Designing an antibody Fv against a Streptomyces Rieske subunit

The target is the Rieske iron-sulfur subunit of the Streptomyces cytochrome bc1 complex.

Target sequence: MVVTQPTAGEFKAFSAVCTHQGCLVNKVADGTIDCPCHGSKYRIADGSVAHGPATRPLPAEEIIVSGESITLA

Starting Fv, numbered sequentially along each chain: VH: EVQLVQSGAEVKKPGASVKVSCKASGFTFTYRFMHWVRQRPGQGLEWIGWINPYDGYTMFDPKFQGKARITVDASISTAYLELSRLRSDDTAVYYCSRSLLDYWGQGTLVTVSS VL: AVVMTQTPLSLPVTLGQPASISCKSSQSLSYGDIPAFLNWFQQRPGQSPKRLIYLVSNRDSGVPDRFSGSGSGTDFTLKISRVEAEDLGVYYCWQDLDDPLTFGQGTKLEIK

This is the structural model for those sequences.
């Protein structure tokens, strides 16, 4: 699972497995979640594809934010 | 050390089904796709499909749609290939591999003969 | 689906001499500025395939430097600078840009 904060205090979570060929994403920076294997990038707000070769978004995960804690729903 | 260990050879009659297993170790099973590839006697490689063990999503070569089923049991780090309505030209070695095809199982010979 | 065509299908060699294998794809394997999604296997007799080269020219861990890959777009080459006995077997190119993944027919490297 990868956790992002698109806006202050708002957290999102997604599968960390790249939808192109199944590599683990390894970087969250500059508004994207990046896969190192073939260069796919996903938007931190909704997991949509920002840069191919991937064509399907990262699946979203439900999370619970309670104070300083984040847990899976 | 990454290892993919497949189930043993199978002999089947035409019309039967077979289920081949591939047990993974040395990496987190849900972090990589599992692929199935076949090699018919004296021939090259044919990609069958992959599964994402994280969410169960599958992709197949169109010629295996409805013929092949790929599943996983993540609790034992194992992927499965099920082939239905076997024909003699399904005789082949069936390999599993993980995403990027960097590690391969030892292969499972499936022989289909009348 | 992307068709991968290898030449030659059989390559007789003398040990210590160079070998060269061609792979052509039916469409470009490039995406944006990223190197082409073209890779190579080696399959020794009676063994599973082993990945040699990924993304055109990157050798996998443990692959000797006598193996090199090159090419772009639709035309790719695998070279062995000096063939050794352990290099005998079948070599495949394959692409992982698009599903379905597709393979060349294979090139059998064998002693003259």
């Amino acid at each position: 699972m990868v956790v992002t904060q698109p806006t202050a205090g708002e957290f999102k979570a997604f599968s960390a497995v790249c939808t192109h060929q199944g590599c683990l994403v390894n970087k969250v920076a500059d508004g994207t979640i990046d896969c190192p294997c073939h260069g796919s990038k996903y938007r931190i707000a909704d997991g949509s594809v920002a840069h191919g070769p991937a064509t399907r978004p990262l699946p979203a995960e439900e999370i619970i934010v309670s104070g300083e804690s984040i847990t899976l729903a | 050390e990454v290892q993919l260990v497949q189930s043993g050879a199978e002999v089947k009659k035409p019309g039967a089904s077979v289920k081949v297993s591939c047990k993974a170790s040395g990496f987190t099973f849900t972090y990589r796709f599992m692929h199935w590839v076949r090699q018919r006697p004296g021939q090259g490689l044919e990609w069958i499909g992959w599964i994402n063990p994280y969410d169960g999503y599958t992709m197949f070569d169109p010629k295996f749609q409805g013929k092949a089923r790929i599943t996983v049991d993540a609790s034992i780090s194992t992927a499965y290939l099920e082939l239905s309505r076997l024909r003699s030209d399904d005789t082949a070695v069936y390999y599993c591999s993980r995403s990027l095809l960097d590690y391969w199982g030892q292969g499972t010979l499936v022989t289909v003969s009348s | 689906a992307v068709v991968m065509t290898q030449t030659p299908l059989s390559l007789p060699v003398t040990l210590g001499q160079p070998a060269s294998i061609s792979c052509k794809s039916s469409q470009s394997l490039s995406y944006g500025d990223i190197p082409a999604f073209l890779n190579w296997f080696q399959q020794r007799p009676g063994q599973s395939p082993k990945r040699l080269i990924y993304l055109v020219s990157n050798r996998d861990s443990g692959v000797p430097d006598r193996f090199s890959g090159s090419g772009s777009g639709t035309d790719f080459t695998l070279k062995i600078s000096r063939v050794e006995a352990e290099d005998l077997g079948v070599y495949y190119c394959w692409q992982d840009l698009d599903d379905p993944l597709t393979f060349g027919q294979g090139t059998k490297l064998e002693i003259k």

All structures and rankings here come from computed predictions, not from measurements of binding.

1. How does a variant with heavy-chain R32L in CDR-H1 and light-chain D99N in CDR-L3 compare with the starting design?

Prediction: It ranks higher and becomes the current lead, with both replacements carried forward. Heavy-chain L32 only grazes target G22, as arginine did, and light-chain N99 keeps the hydrogen bond to target Q21. Nearby, heavy-chain S99 gains a hydrogen bond to the backbone of target Q21. Removing the charges may help this loop settle against the antibody, but neither replacement can be credited separately.

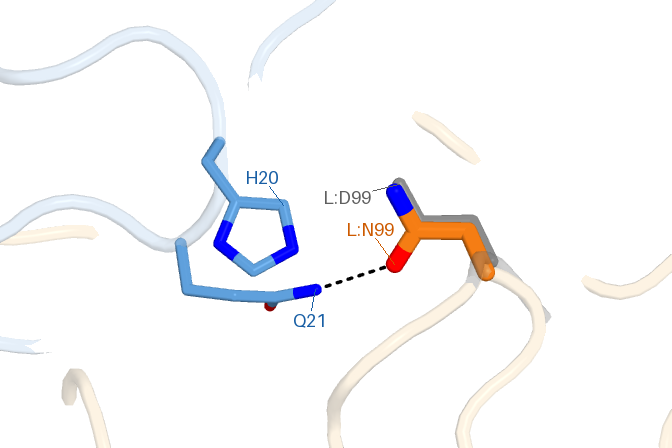
Light-chain D99N beside target H20 and Q21, with the old side chain gray, the new one orange and target residues blue. Throughout, dashed lines are the polar contacts of just the one model drawn; the description keeps to bonds found in a majority of the models.

2. What does heavy-chain F33H, in CDR-H1, do to the current lead?

Prediction: The variant ranks lower and is set aside. Phenylalanine lies against target V17, T19, Q21 and G22, whereas histidine retains only Q21 and G22. The smaller, more polar ring probably covers this stretch less well.

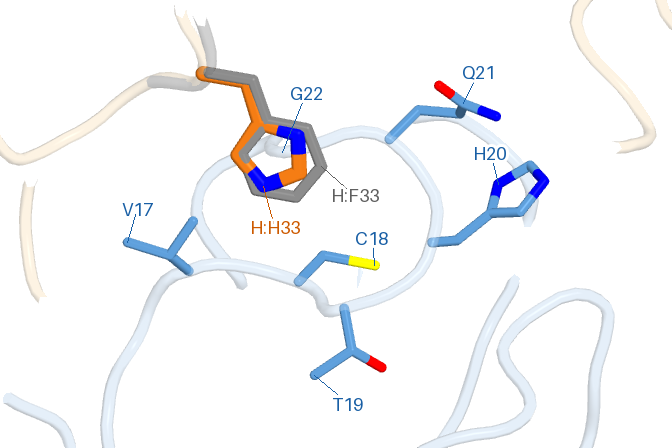
Heavy-chain F33H with target V17 through G22.

3. What happens when heavy-chain L32R and S99D are combined with light-chain Y31N?

Prediction: The ranking is far lower, and the lead stays. No reliable complex is modelled, so the new contacts are unknown. In the lead, heavy-chain L32 grazes target G22, heavy-chain S99 in CDR-H3 hydrogen-bonds to the backbone of target Q21 and G22, and light-chain Y31 in CDR-L1 rests on target G52 and P53. Aspartate lacks serine's hydroxyl donor and asparagine lacks tyrosine's ring, so either could contribute, as could the restored arginine.

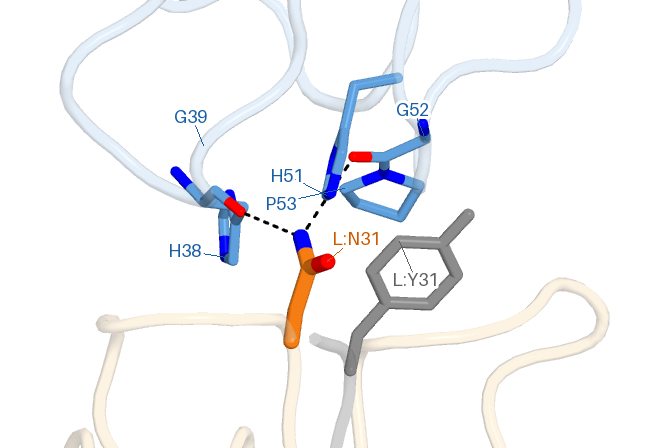
Light-chain Y31N with target H38, G39, H51, G52 and P53.

4. How does heavy-chain L100I, in CDR-H3, compare with the current lead?

Prediction: It ranks far lower and is dropped. Leucine packs against target C23 and C37, while isoleucine only brushes these residues and target Q21 and H38. A new contact between light-chain I34 and target G39 does not compensate. The two side chains are equal in size and both hydrophobic, which suggests that shape matters here: isoleucine branches closer to the backbone and may fit the space poorly.

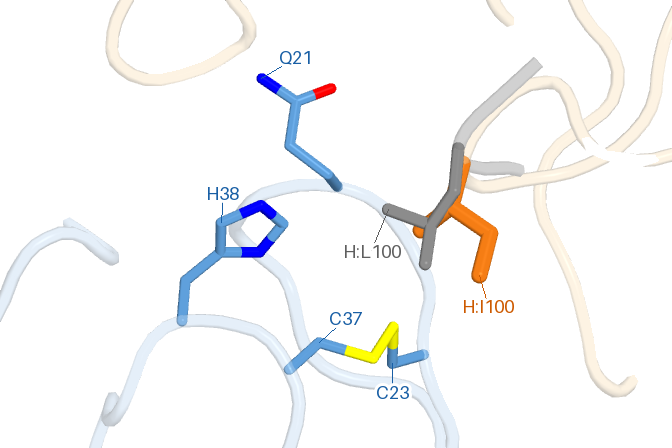
Heavy-chain L100I with target Q21, C23, C37 and H38.

5. What is the effect of light-chain L101I, in CDR-L3?

Prediction: The variant ranks about level with the lead, which is retained. Both leucine and isoleucine make only glancing contact with target Q21. With little direct packing to lose, this position appears to tolerate a change in branching.

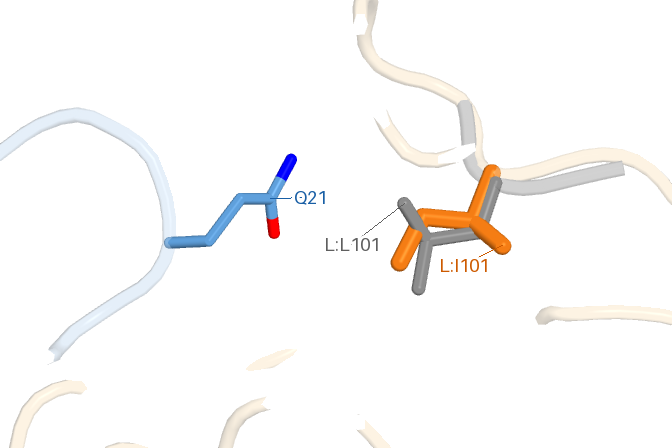
Light-chain L101I beside target Q21.

6. Where does a variant with heavy-chain Y31E and L100Y rank?

Prediction: Far lower than the lead, so neither replacement is kept. The lead sets heavy-chain Y31, in CDR-H1, against target L24, and heavy-chain L100 against target C23 and C37. The variant yields no dependable binding arrangement. Glutamate would put a charge beside a hydrophobic leucine, and tyrosine may be too bulky for the space by the cysteines, but the two effects cannot be separated.

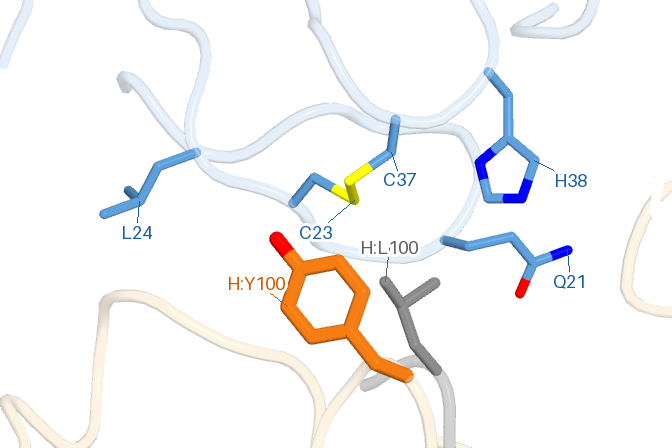
Heavy-chain L100Y with target Q21, C23, L24, C37 and H38.

7. How does the lead respond to heavy-chain F33S?

Prediction: This variant ranks lower and is not adopted. Serine gives up phenylalanine's packing on target V17, T19 and Q21. It still touches target G22, hydrogen-bonds to the Q21 backbone and forms a backbone-to-backbone hydrogen bond with G22. Heavy-chain W50 now meets target T19 and G22, and heavy-chain L32 meets target C23, but heavy-chain S99 loses its bonds to the target Q21 and G22 backbone. The rearranged contacts seem a poor substitute for the broad hydrophobic ring.

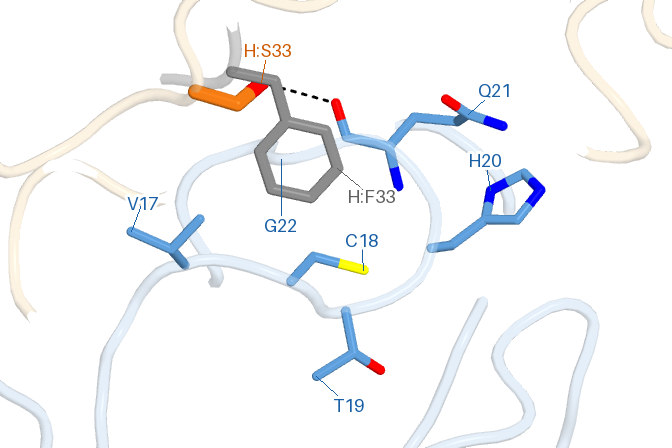
Heavy-chain F33S with target V17 through G22.

8. What follows from heavy-chain F33R?

Prediction: The variant ranks far lower, leaving the lead unchanged. No trustworthy complex emerges to show what arginine does where phenylalanine covered target V17, T19, Q21 and G22. Together with histidine and serine, it suggests that this site favors a flat, nonpolar side chain over polar or charged ones, whether small or large.

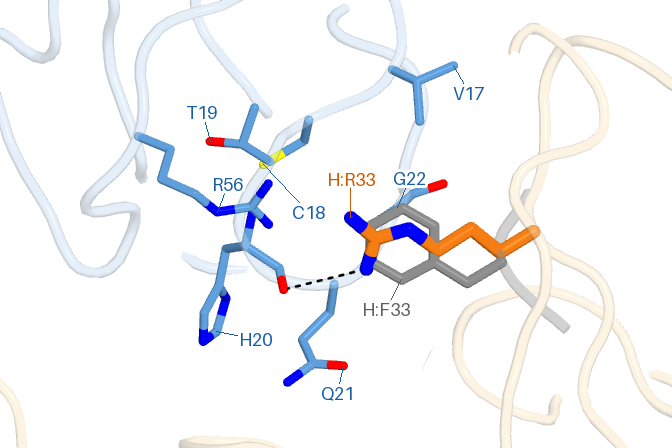
Heavy-chain F33R with target V17 through G22, and R56.

9. How do heavy-chain Y54K in CDR-H2 and light-chain D96S in CDR-L3 fare together?

Prediction: They rank far lower and are discarded. In the lead, heavy-chain Y54 packs against target S15 and E61 and hydrogen-bonds to E61. Light-chain D96 packs against and hydrogen-bonds to target H38, while its backbone bonds to target H20. Lysine could in principle pair with E61, but the variant's placement is too uncertain to read contacts from. Loss of the ring, the carboxylate or both may be responsible.

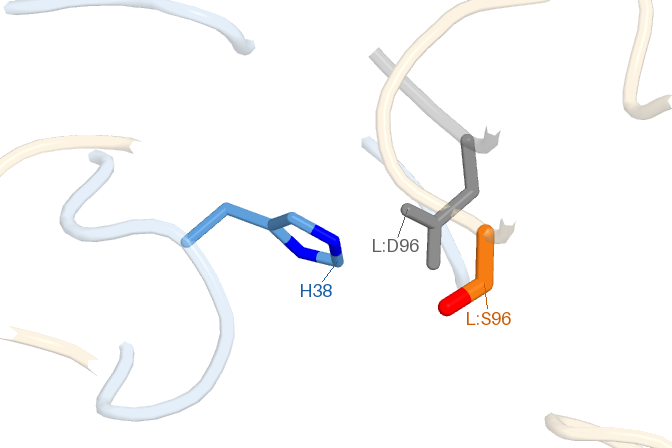
Light-chain D96S beside target H38.

10. What is the result of pairing heavy-chain Y31K in CDR-H1 with heavy-chain Y57E in CDR-H2?

Prediction: The pair ranks far lower, and the lead stands. Heavy-chain K31 still touches target L24, and heavy-chain E57 forms a salt bridge with target R56, where tyrosine had packed. Heavy-chain F33 loses contact with target T19. These contacts do not readily explain so large a drop. One possibility is that flexible, charged side chains shield the surface less well than the tyrosine rings, with an exposed salt bridge offering little in return.

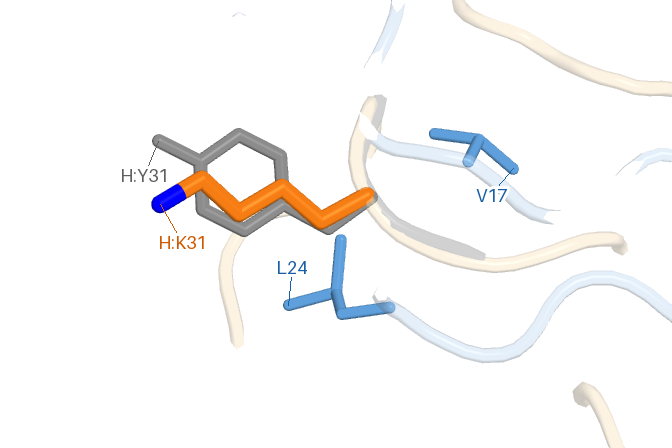
Heavy-chain Y31K with target V17 and L24.

11. How does light-chain L101Y compare with the current lead?

Prediction: It ranks far lower and is not kept. Leucine only skims target Q21, and with tyrosine the complex cannot be modelled reliably. Since isoleucine is tolerated, the larger ring may crowd the target or neighboring antibody loops. A residue with little target contact can still have limited room.

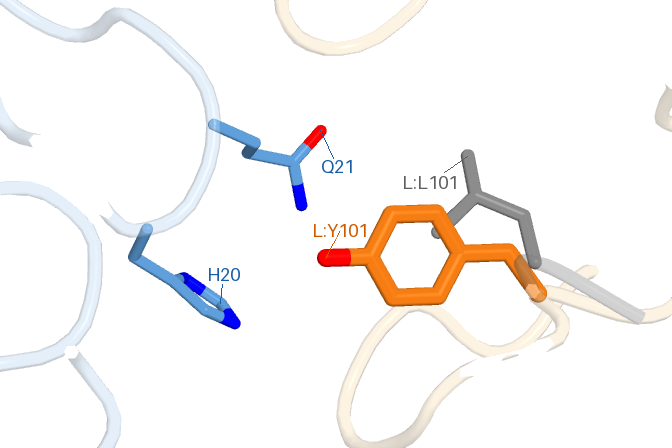
Light-chain L101Y with target H20 and Q21.

12. What happens when heavy-chain F33H is joined by light-chain D96E and L97H in CDR-L3?

Prediction: The combination ranks lower, so the lead is unchanged. Heavy-chain H33 again misses target V17 and T19. Light-chain E96 preserves aspartate's interactions with target H20 and H38, adding packing and a backbone hydrogen bond with target Q21. Light-chain H97 keeps leucine's backbone bond to target H20. Elsewhere, heavy-chain N52 reaches target V17 and light-chain F37 reaches target H20, while heavy-chain L100 loses target C37. F33H ranks lower by itself, so the light-chain replacements do not rescue it, and their own effects remain unclear.

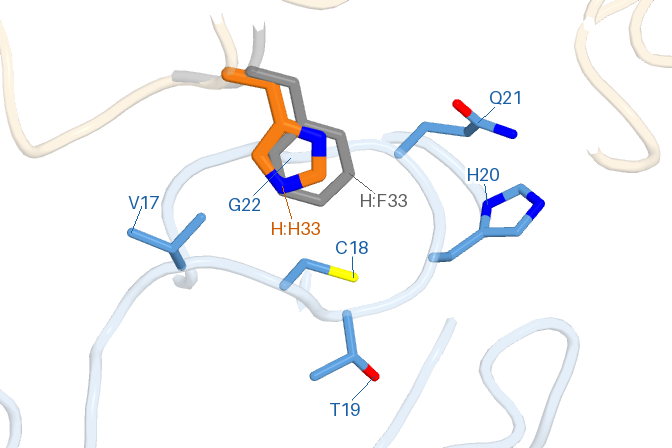
Heavy-chain F33H in this combination, with target V17 through G22.

13. Where does heavy-chain L32D place the design?

Prediction: It ranks lower than the lead, and leucine stays. Both side chains make only marginal contact with target G22, so the contacts do not explain the difference. A charge here might disturb CDR-H1, which also carries heavy-chain F33.

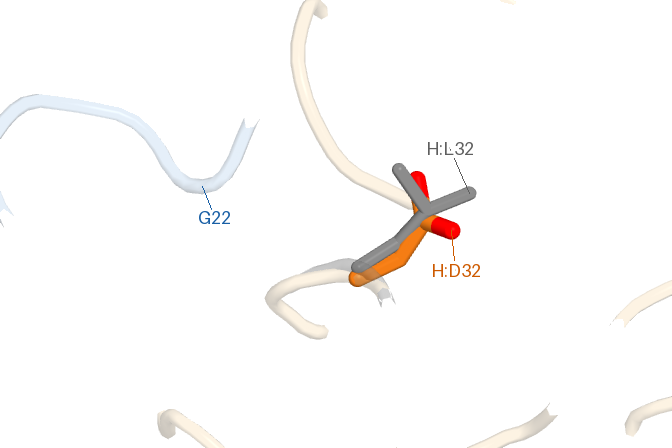
Heavy-chain L32D beside target G22.

14. What does light-chain I34M, in CDR-L1, do to the ranking?

Prediction: The variant ranks higher and becomes the current lead. Isoleucine only brushes target H38, whereas methionine packs against both H38 and G39. Its longer, unbranched side chain probably reaches this surface more easily while remaining nonpolar. The gain comes even though heavy-chain F33 loses its contact with target T19 in this model.

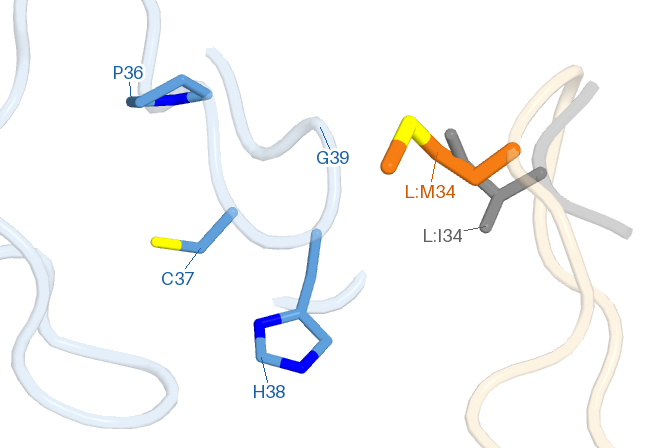
Light-chain I34M with target P36, C37, H38 and G39.

15. How does a variant with light-chain V56A in CDR-L2, and light-chain N99D and P100A in CDR-L3, compare?

Prediction: It ranks higher, and all three replacements pass into the current lead. Light-chain positions 56 and 100 have no stable target contact before or after. Light-chain 99, back to its original aspartate, now hydrogen-bonds to target Q21 through its backbone, and light-chain D98 gains a backbone bond to Q21 as well. Heavy-chain L100 loses target C37. Removing proline may let CDR-L3 present its backbone more favorably, although no variant isolates that replacement.

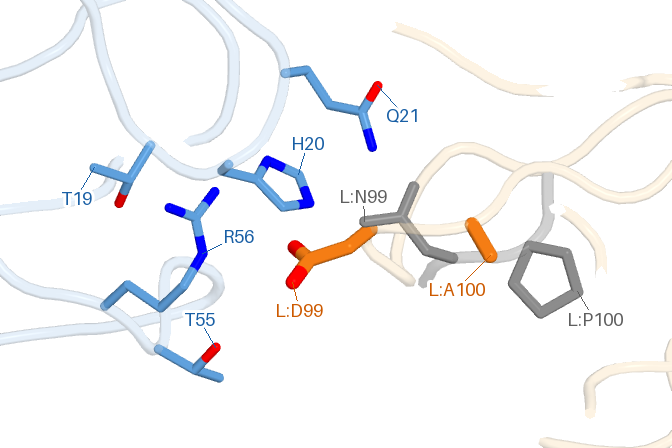
Light-chain N99D and P100A with target T19, H20, Q21, T55 and R56.

16. What comes of combining heavy-chain L100G with light-chain M34R?

Prediction: This variant ranks far lower and is set aside. Heavy-chain L100 packs against target C23, but glycine has no side chain and makes no lasting target contact. Light-chain R34 keeps methionine's contact with target H38 but loses G39. Removing the leucine is a plausible cause, given how sensitive that position is to isoleucine, but the added charge may also contribute.

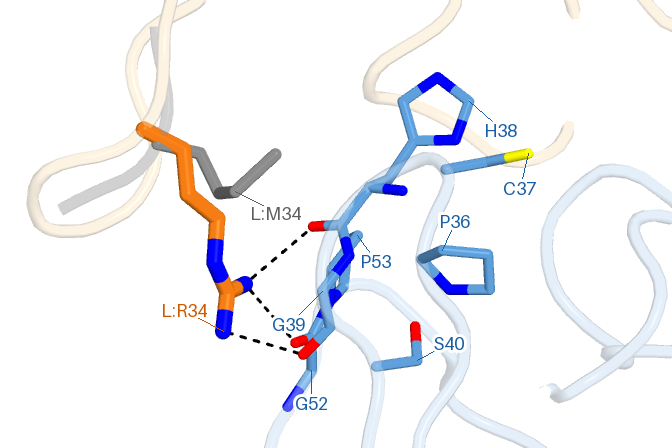
Light-chain M34R with target P36 through S40, G52 and P53.

17. How does heavy-chain Y57Q fare alongside light-chain M34Q and D99H?

Prediction: The set ranks lower, and the lead is retained. Heavy-chain Q57 packs against target R56, as tyrosine did, and adds a hydrogen bond to it. Light-chain Q34 touches target H38 and bonds to its backbone, but loses G39. Light-chain H99 trades the backbone bond to target Q21 for packing on target H20, A54 and T55. The new polar interactions may not repay the lost ring and methionine packing, though no single replacement can be blamed.

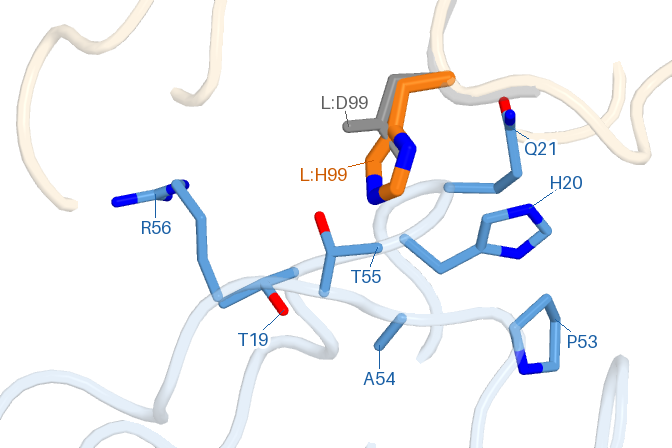
Light-chain D99H with target T19, H20, Q21 and P53 through R56.

The best design overall is variant 15, which ranks far higher than the start and has a confidently predicted interface. It carries heavy-chain R32L and light-chain I34M, V56A and P100A, with light-chain 99 back at aspartate.

Final sequence: VH: EVQLVQSGAEVKKPGASVKVSCKASGFTFTYLFMHWVRQRPGQGLEWIGWINPYDGYTMFDPKFQGKARITVDASISTAYLELSRLRSDDTAVYYCSRSLLDYWGQGTLVTVSS VL: AVVMTQTPLSLPVTLGQPASISCKSSQSLSYGDMPAFLNWFQQRPGQSPKRLIYLASNRDSGVPDRFSGSGSGTDFTLKISRVEAEDLGVYYCWQDLDDALTFGQGTKLEIK

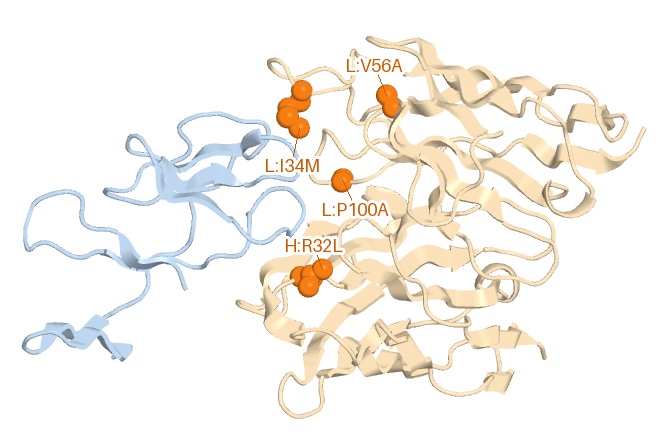
The whole final complex, with the target pale blue, the antibody pale orange and side chains that differ from the start shown as orange spheres.

The predictions favor well-fitted nonpolar side chains against the target's loops, and the clearest evidence comes from single replacements. Heavy-chain 33 favors phenylalanine, which in the final model covers target V17 and T19 through G22. Heavy-chain 100 favors leucine's shape against target C23, and light-chain 34 favors methionine's reach to target H38 and G39. Just off the main contact surface, heavy-chain 32 prefers leucine to aspartate, and light-chain 101 accepts leucine or isoleucine.

Aromatic residues supply further packing: heavy-chain Y31 on target L24, heavy-chain Y54 on target S15 and E61, heavy-chain Y57 on target R56, light-chain Y31 on target H51 through P53, and light-chain F37 on target H38 and P53. The polar contacts center on the small hydroxyl side chain of heavy-chain S99 at the target Q21 and G22 backbone, the acidic light-chain D96 at target H38, and the backbone of light-chain 96 through 99 at target H20 and Q21. Support for these individual side chains is less direct, since they are replaced only in combinations or not at all.

The predictions argue against polar or charged residues at heavy-chain 33, isoleucine at heavy-chain 100 and a bulky ring at light-chain 101. They also disfavor the combinations that trade tyrosine packing for charged or polar groups, even when a new salt bridge or hydrogen bond appears.